A binder for this HTH hxlR-type domain-containing protein from Pseudomonadota has a mixed surface to cover. Leucines, isoleucines and aromatic rings lie close to acidic and basic side chains, on both helices and loops. Burying greasy surface is usually favorable, while burying a charge without a partner is costly, and here a nanobody must manage both at once. Every structure and binding effect below is a computed prediction, and nothing has been measured.

The target sequence: MPCAADRLLRKLWGQWKTHVIYVLGEQQACRFGVLRRRIAGISPKVLTTRLRELEADGLVWREQENSIPPKVTYGLTKAGRAVHAVLKDIEQIDL

The starting nanobody: QVKLEESGGGLVQAGGSLRLSCAASGRTLSRYDTGWFRQTPGKERELVAAIELLFGSTHYADSVKGRFTISRDNAKSTVYLQMNSLKPEDTAVYYCAASRPFHADYYWGPGTQVTVSS

In silico complex, binder last:
Amino acid sequence: MPCAADRLLRKLWGQWKTHVIYVLGEQQACRFGVLRRRIAGISPKVLTTRLRELEADGLVWREQENSIPPKVTYGLTKAGRAVHAVLKDIEQIDL
Amino acid sequence: QVKLEESGGGLVQAGGSLRLSCAASGRTLSRYDTGWFRQTPGKERELVAAIELLFGSTHYADSVKGRFTISRDNAKSTVYLQMNSLKPEDTAVYYCAASRPFHADYYWGPGTQVTVSS
């Protein structure tokens, strides 16, 4: 059976996913527009897709305020924060 | 600090080829995600091609798949963009970019102009 590490790595597979996690980990929560501006070259369609995938995998939460126009905010779940910490550790590996 | 400098841009006829080079100094590129972006006046910078260290994956914009190839020579601290079958729509300023893995803060080169005549 695939181990827990293998399952995690598969959830991180895909362009921009680790960048989204990293930006959200450096902030408590952010709006879609902030994420888009922080990640150079990402299209709105791709960002929407990556956020839905991360939400489905339990790494990102999404909240919509009842306002006009509606405000949508994204942040990391407890599991998402754990993944962010792992990414920071990987970054420190000096090759 | 990583410093990036592009070369190889210029004027080329449609259907032709160019190879862009991006030399890094200050630090080697072995610890960096690298890529090429392009920009036309009045539009946002568009990702053209990227090499990511995690998983060793390459990514291409749909508009260039099959025509452009990104590569990297870590020993020379150089990133390349081989551009084949060029079209007038490929006319833009091309920027080399590097970032530490997972970061969204990029180091940018000054850019090199590519002009494809019809």

Residues are numbered sequentially along each chain, without an antibody numbering scheme. In the starting model, the binder's CDR2 and CDR3 loops lay aromatic rings against the target, while CDR1, CDR3 and the framework supply salt bridges. Each candidate mutates the current lead, initially this starting design, and is compared with it.

What does E52->N + F102->P do? E52, in the binder's CDR2, only grazes the target's Q15, W16 and H19, while F102 in CDR3 rests against the target's T18, Y22, L87 and I90. Predicted binding is reduced, and the model cannot place the candidate with confidence. Proline offers much less surface than phenylalanine and constrains the backbone, so it is the likelier culprit, though the two mutations are not tested separately.

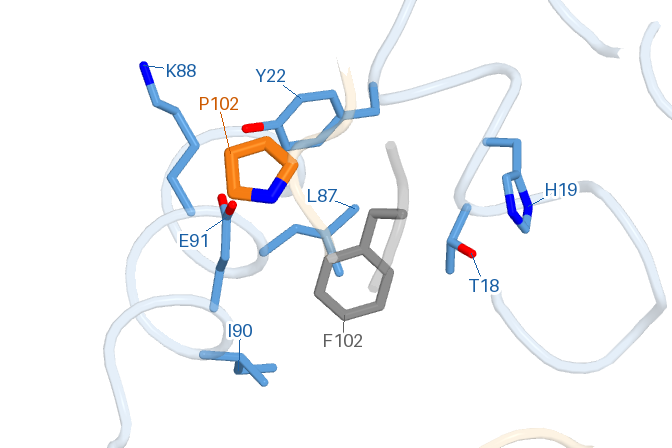
F102->P laid onto the earlier pose near the target's T18, Y22, L87 and I90, with the old side chain gray, the new one orange and target residues blue. Only one of the repeated predictions is pictured each time, with dashes for its possible hydrogen bonds; the discussion ignores those that don't recur across predictions.

How does F55->V + Y106->W fare? The binder's F55, in CDR2, covers the target's L9, L12 and W13, and Y106 in CDR3 leans on the target's A40. This candidate is expected to be a weaker binder, with no reliable pose. Valine is hydrophobic but short, and may not span the patch that the ring covers. The bulkier tryptophan could also contribute.

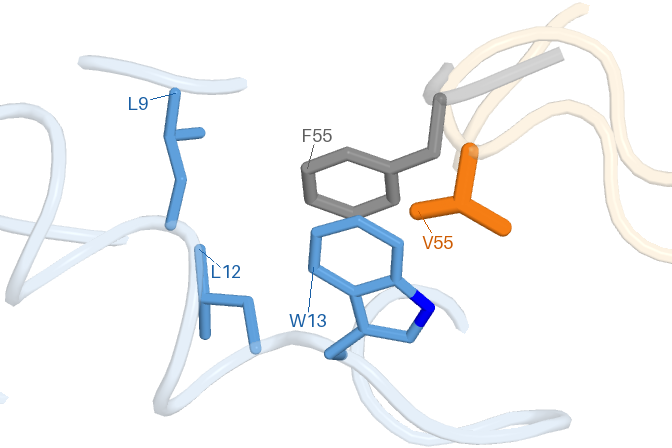
F55->V beside the target's L9, L12 and W13.

What about two CDR1 mutations, R31->N + D33->P? The binder's R31 forms a salt bridge with the target's D94, and D33 brushes the target's H19. Predicted binding is much weaker, and no convincing complex emerges. Asparagine cannot replace the charge pairing, and proline removes a backbone hydrogen-bond donor where the loop joins the framework. Either could matter.

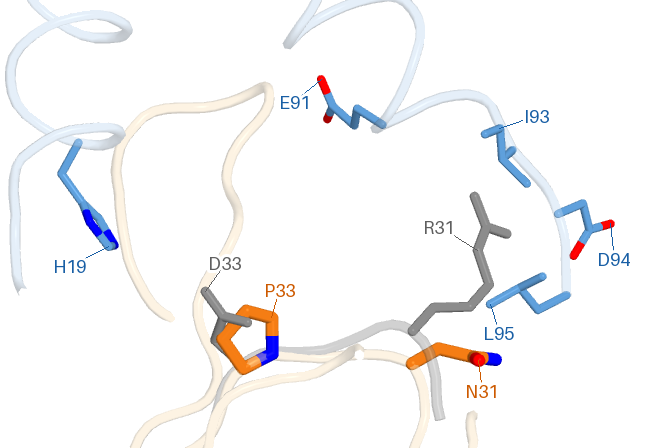
R31->N + D33->P laid onto the earlier pose, with the target's H19, E91 and D94.

What happens with D33->L + E52->P? Both binder acids lie lightly against the target's H19, and E52 also skims the target's Q15 and W16. The result is a poorer predicted binder whose placement is uncertain. Such faint contacts explain little, although proline may distort the base of CDR2.

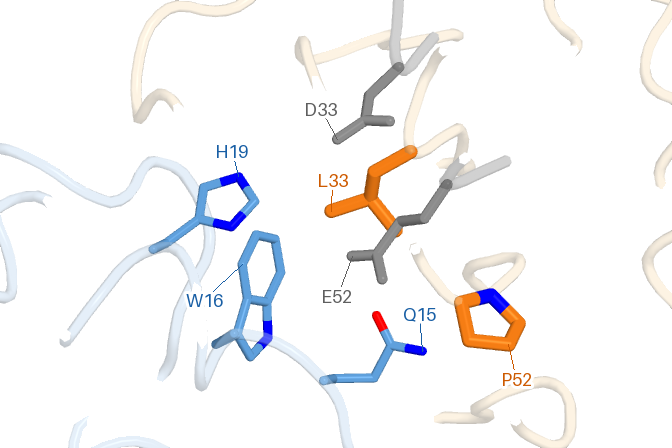
D33->L + E52->P near the target's Q15, W16 and H19.

How does CDR3 respond to A104->H + Y106->L? The binder's A104 sits against the target's I39, and Y106 against the neighboring A40. The candidate is far less likely to bind, by the model, which finds no dependable arrangement for it. Alanine may fit a tight spot against this target loop where a histidine ring cannot, but the leucine's share is unknown.

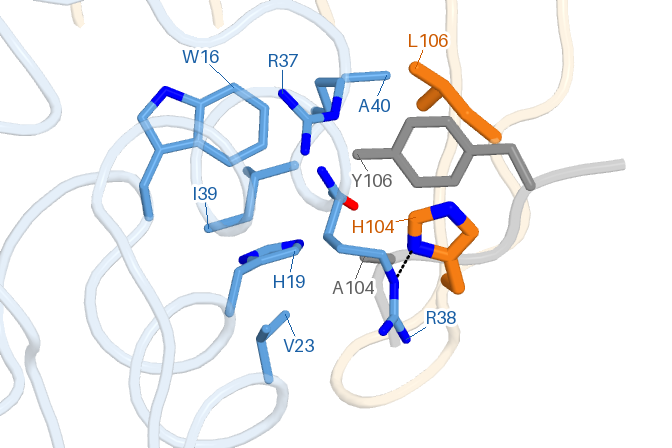
A104->H + Y106->L with the target's R38, I39 and A40.

What comes of F102->Y + Y106->N? The binder's F102 lies among the target's T18, Y22, L87 and I90, and Y106 meets the target's A40. Predicted binding is reduced, and the pose is unresolved. Tyrosine adds only a hydroxyl, but that group may lack room or a partner in these largely nonpolar surroundings. The simultaneous change at 106 keeps this tentative.

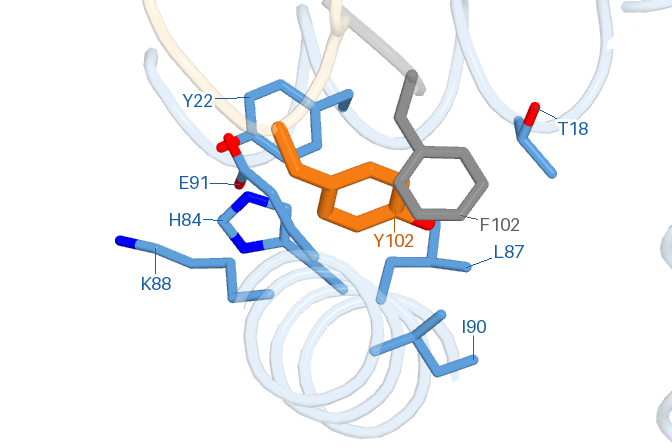
F102->Y laid onto the earlier pose among the target's T18, Y22, L87 and I90.

And H103->S + Y106->R? H103, in the binder's CDR3, both presses against and hydrogen-bonds to the target's Y22 and E91, while Y106 touches the target's A40. This is a poorer predicted binder, without a trustworthy docking position. Serine can hydrogen-bond too, but it probably lacks the reach and flat surface that let histidine do both jobs. The arginine may add a cost of its own.

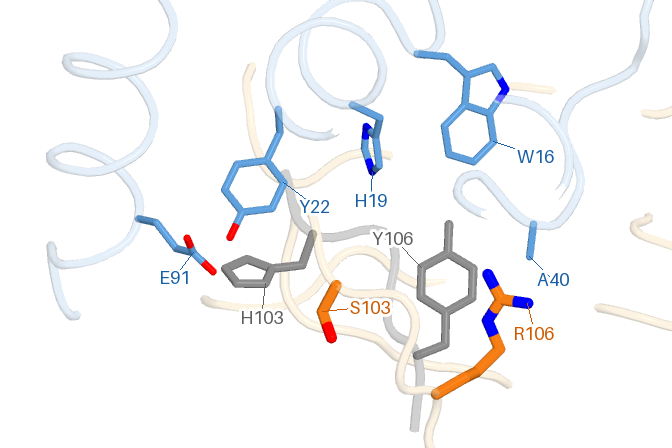
H103->S + Y106->R with the target's Y22, A40 and E91.

What is the effect of S57->N + P101->L? Neither S57 in the binder's CDR2 nor P101 in CDR3 keeps a steady contact with the target. Predicted binding is weaker, and the model does not settle on a complex. Contacts offer no explanation here. One possibility is that the proline holds the neighboring F102 and H103 in position.

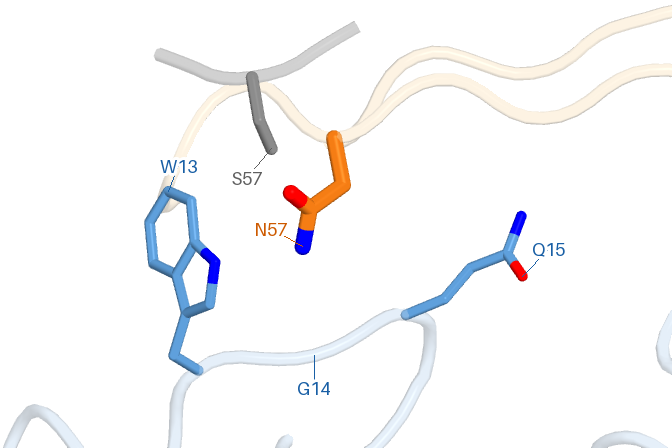
S57->N near the target's W13, G14 and Q15.

Where does D33->Q + F55->K lead? The binder's D33 is at the fringe of the target's H19, and F55 lies over the target's L9, L12 and W13. The candidate is expected to be a weaker binder, and its orientation is uncertain. Lysine has length, but it brings a charge to a greasy patch and has no ring face, which seems a likelier problem than the glutamine.

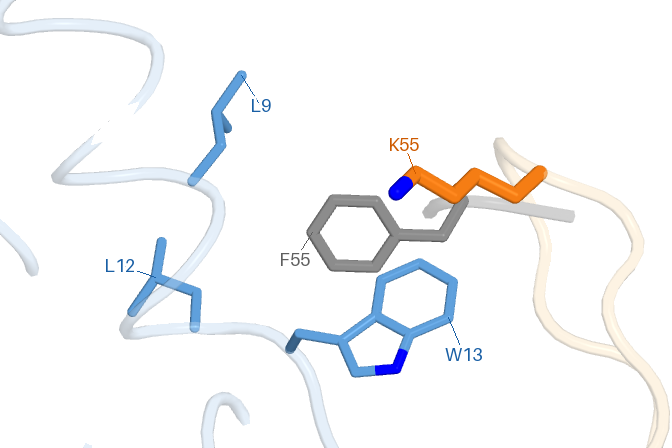
F55->K laid onto the earlier pose beside the target's L9, L12 and W13.

What do two aspartates, R100->D + Y106->D, bring? R100, in the binder's CDR3, lies along the target's E91 and forms a salt bridge with it, while Y106 contacts the target's A40. Predicted binding is sharply reduced, with no credible pose. Reversing the charge at 100 would turn attraction into repulsion, and the second acid makes the loop more negative still.

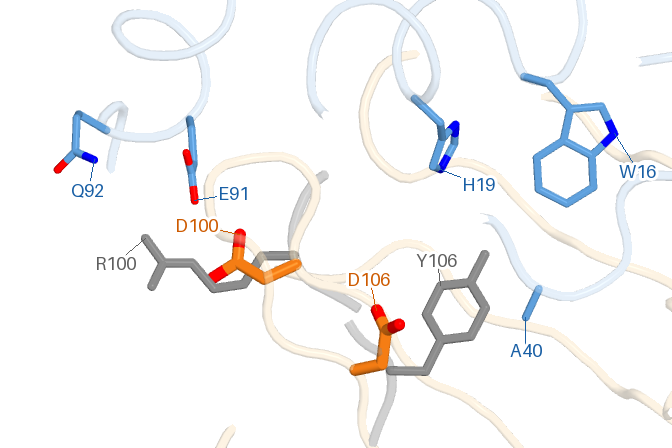
R100->D + Y106->D laid onto the earlier pose, with the target's A40, E91 and Q92.

How about L54->F + S57->G in CDR2? The binder's L54 just reaches the target's T18, and S57 has no lasting contact. This candidate is expected to be a much stronger binder and becomes the current lead. F54 now rests on the target's I90 and L95, while G57 still makes no steady contact. The binder's F55 adds the target's T18 and L87, and F102 adds the target's E91. The larger ring probably connects the loop to more hydrophobic surface, and glycine may help the turn accommodate it, so the credit belongs to the pair.

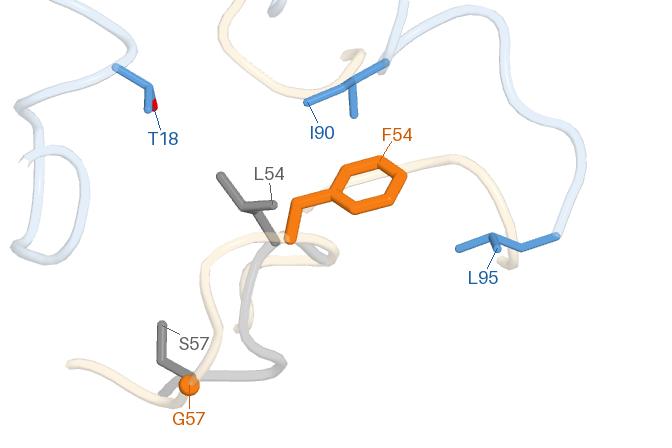
L54->F + S57->G with the target's T18, I90 and L95.

What follows from E52->Y + G56->L in the same loop? The binder's E52 skims the target's Q15, W16 and H19, and G56 brushes the target's W13. Predicted binding is improved, and both mutations enter the current lead. Y52 hydrogen-bonds to the target's Q15 and lies against H19, while L56 lightly meets the target's L12, G14 and T18. The binder's H59 also gains a hydrogen bond to Q15, although F55 loses its contact with W13. Fuller coverage of this stretch may explain the gain, but either mutation could be responsible.

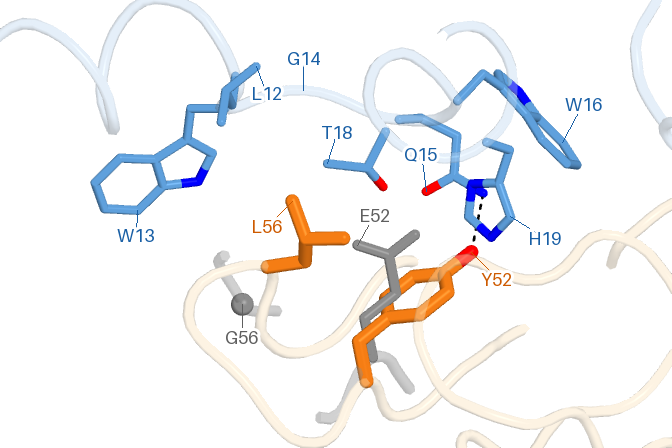
E52->Y + G56->L with the target's L12, W13, Q15, T18 and H19.

What does Y52->N + F55->T change? The binder's Y52 engages the target's Q15 and H19, and F55 covers the target's L9, L12 and T18. The candidate is a far poorer predicted binder that the model cannot dock reliably. Two rings go at once. Threonine is small and polar, and as with valine and lysine at 55, the missing phenyl ring is a plausible cause.

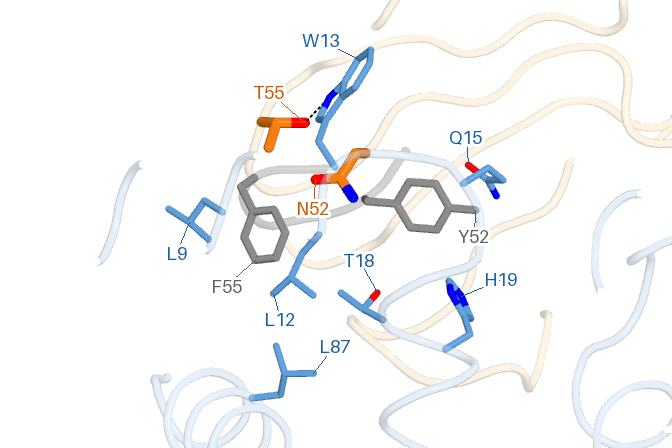
Y52->N + F55->T with the target's L9, L12, Q15, T18 and H19.

How do F55->Y + F102->I compare with the originals? The binder's F55 contacts the target's L9, L12 and T18, and F102 contacts the target's T18, Y22, L87, I90 and E91. Predicted binding is much weaker, and no clear pose remains. Both swaps look conservative, yet one puts a hydroxyl near leucines and the other trades a flat ring for a branched chain. Exact shape may matter at either position or both.

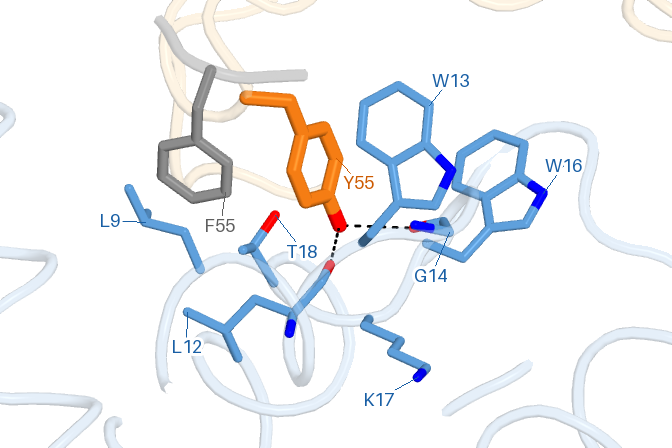
F55->Y near the target's L9, L12, W13 and T18.

What if arginine and phenylalanine trade places, in R31->F + F102->R? In the current lead, the binder's R31 only grazes the target's E91, Q92 and D94, while F102 keeps its broad contact around the target's Y22, L87 and I90. This candidate is far less likely to bind, by the model, and its position is undetermined. The exchange probably mismatches both sites, putting a greasy ring near acids and a charge against hydrophobic side chains.

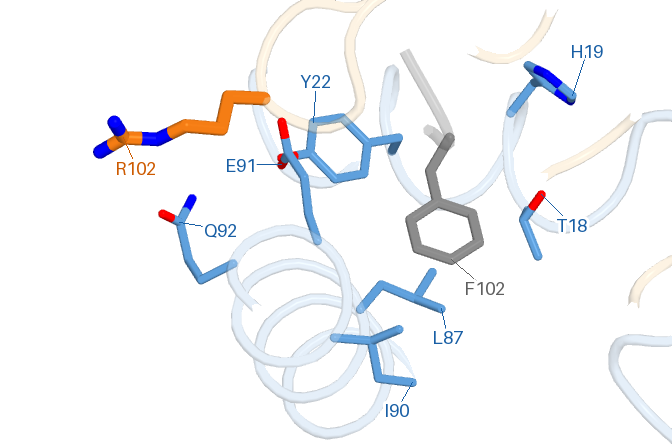
F102->R laid onto the earlier pose among the target's Y22, L87, I90 and E91.

What is the result of Y52->E + Y106->A? The binder's Y52 hydrogen-bonds to the target's Q15 and rests on H19, and Y106 leans on the target's A40. Predicted binding is stronger, so this becomes the current lead. The restored E52 only brushes H19, A106 has no steady contact, and the binder's H59 loses its hydrogen bond to Q15. In exchange, F55 regains the target's W13, and L56 settles against the target's W13 and Q15. Removing bulk may let CDR2 seat better. Evidently neither tyrosine is essential in the model, which suggests that earlier losses involving 106 came from the partner mutations or the particular replacements.

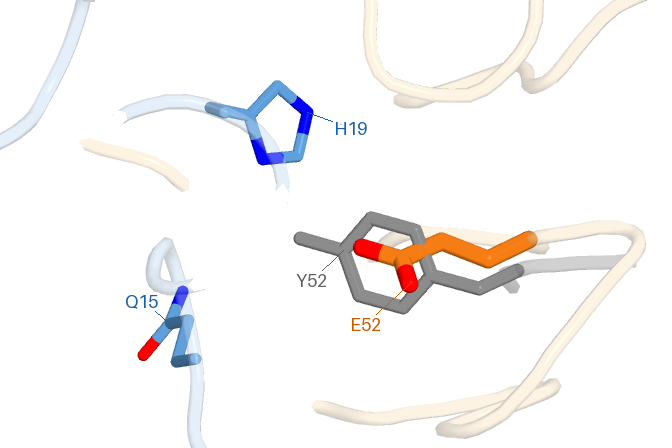
Y52->E beside the target's Q15 and H19.

What does H59->L + A104->E do? H59, in the binder's CDR2, has faint contact with the target's Q15, and A104 nestles against the target's R38 and I39. Predicted binding is greatly reduced, and the complex cannot be modelled with confidence. Glutamate might seem a natural partner for R38, but like histidine before it, it may be too large and polar for this spot. A contribution from the leucine cannot be excluded.

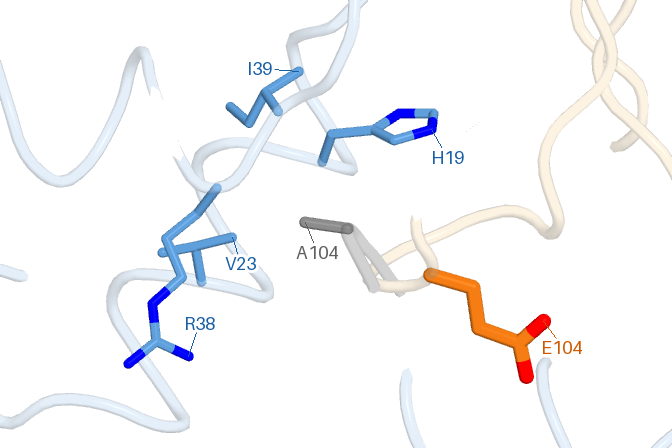
A104->E near the target's V23, R38 and I39.

The best design overall is the lead produced by Y52->E + Y106->A. Relative to the start it carries L54->F + G56->L + S57->G + Y106->A, and it is expected to be a much stronger binder, with a confidently modelled interface.

Its sequence: QVKLEESGGGLVQAGGSLRLSCAASGRTLSRYDTGWFRQTPGKERELVAAIELFFLGTHYADSVKGRFTISRDNAKSTVYLQMNSLKPEDTAVYYCAASRPFHADAYWGPGTQVTVSS

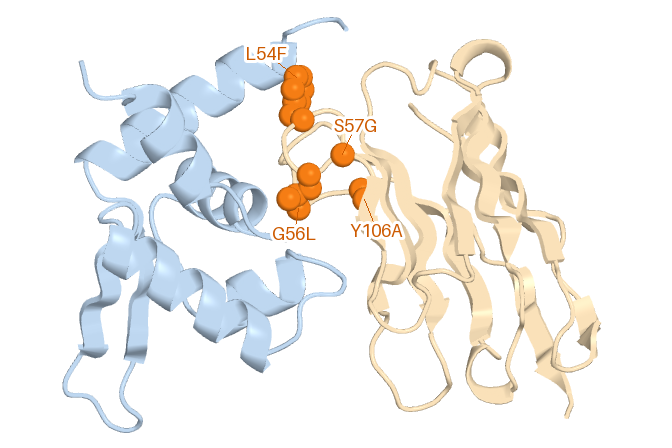
The whole final complex, with the target pale blue, the binder pale orange and side chains that differ from the start as orange spheres.

The predictions favor a core of three binder phenylalanines. F54 covers the target's I90, I93 and L95; F55 covers its L9, L12, W13, T18 and L87; and F102 covers its T18, Y22, L87, I90 and E91. The binder's L56 extends this surface to the target's W13 and Q15, while H103 lies against the target's Y22 and hydrogen-bonds to E91.

Around that core, the models favor complementary charges: binder R31 with target D94, binder R100 with target E91, binder D105 with target R38, and binder E44 with target R36. The framework contributes nonpolar surface too, with L47 on the target's W16, F37 on its A40 and G41, and W108 on A40. Small side chains suit binder position 104, against the target's R38 and I39, and are accepted at 57 and 106.

The predictions argue against replacing the phenylalanines at 55 and 102, even with tyrosine, and against enlarging 104, shortening H103, putting an acid at 100 or introducing proline at 33 or 52. Because every candidate changes two residues, these warnings are inferences, best supported at 55 and 102, where several different replacements all accompany weaker predicted binding.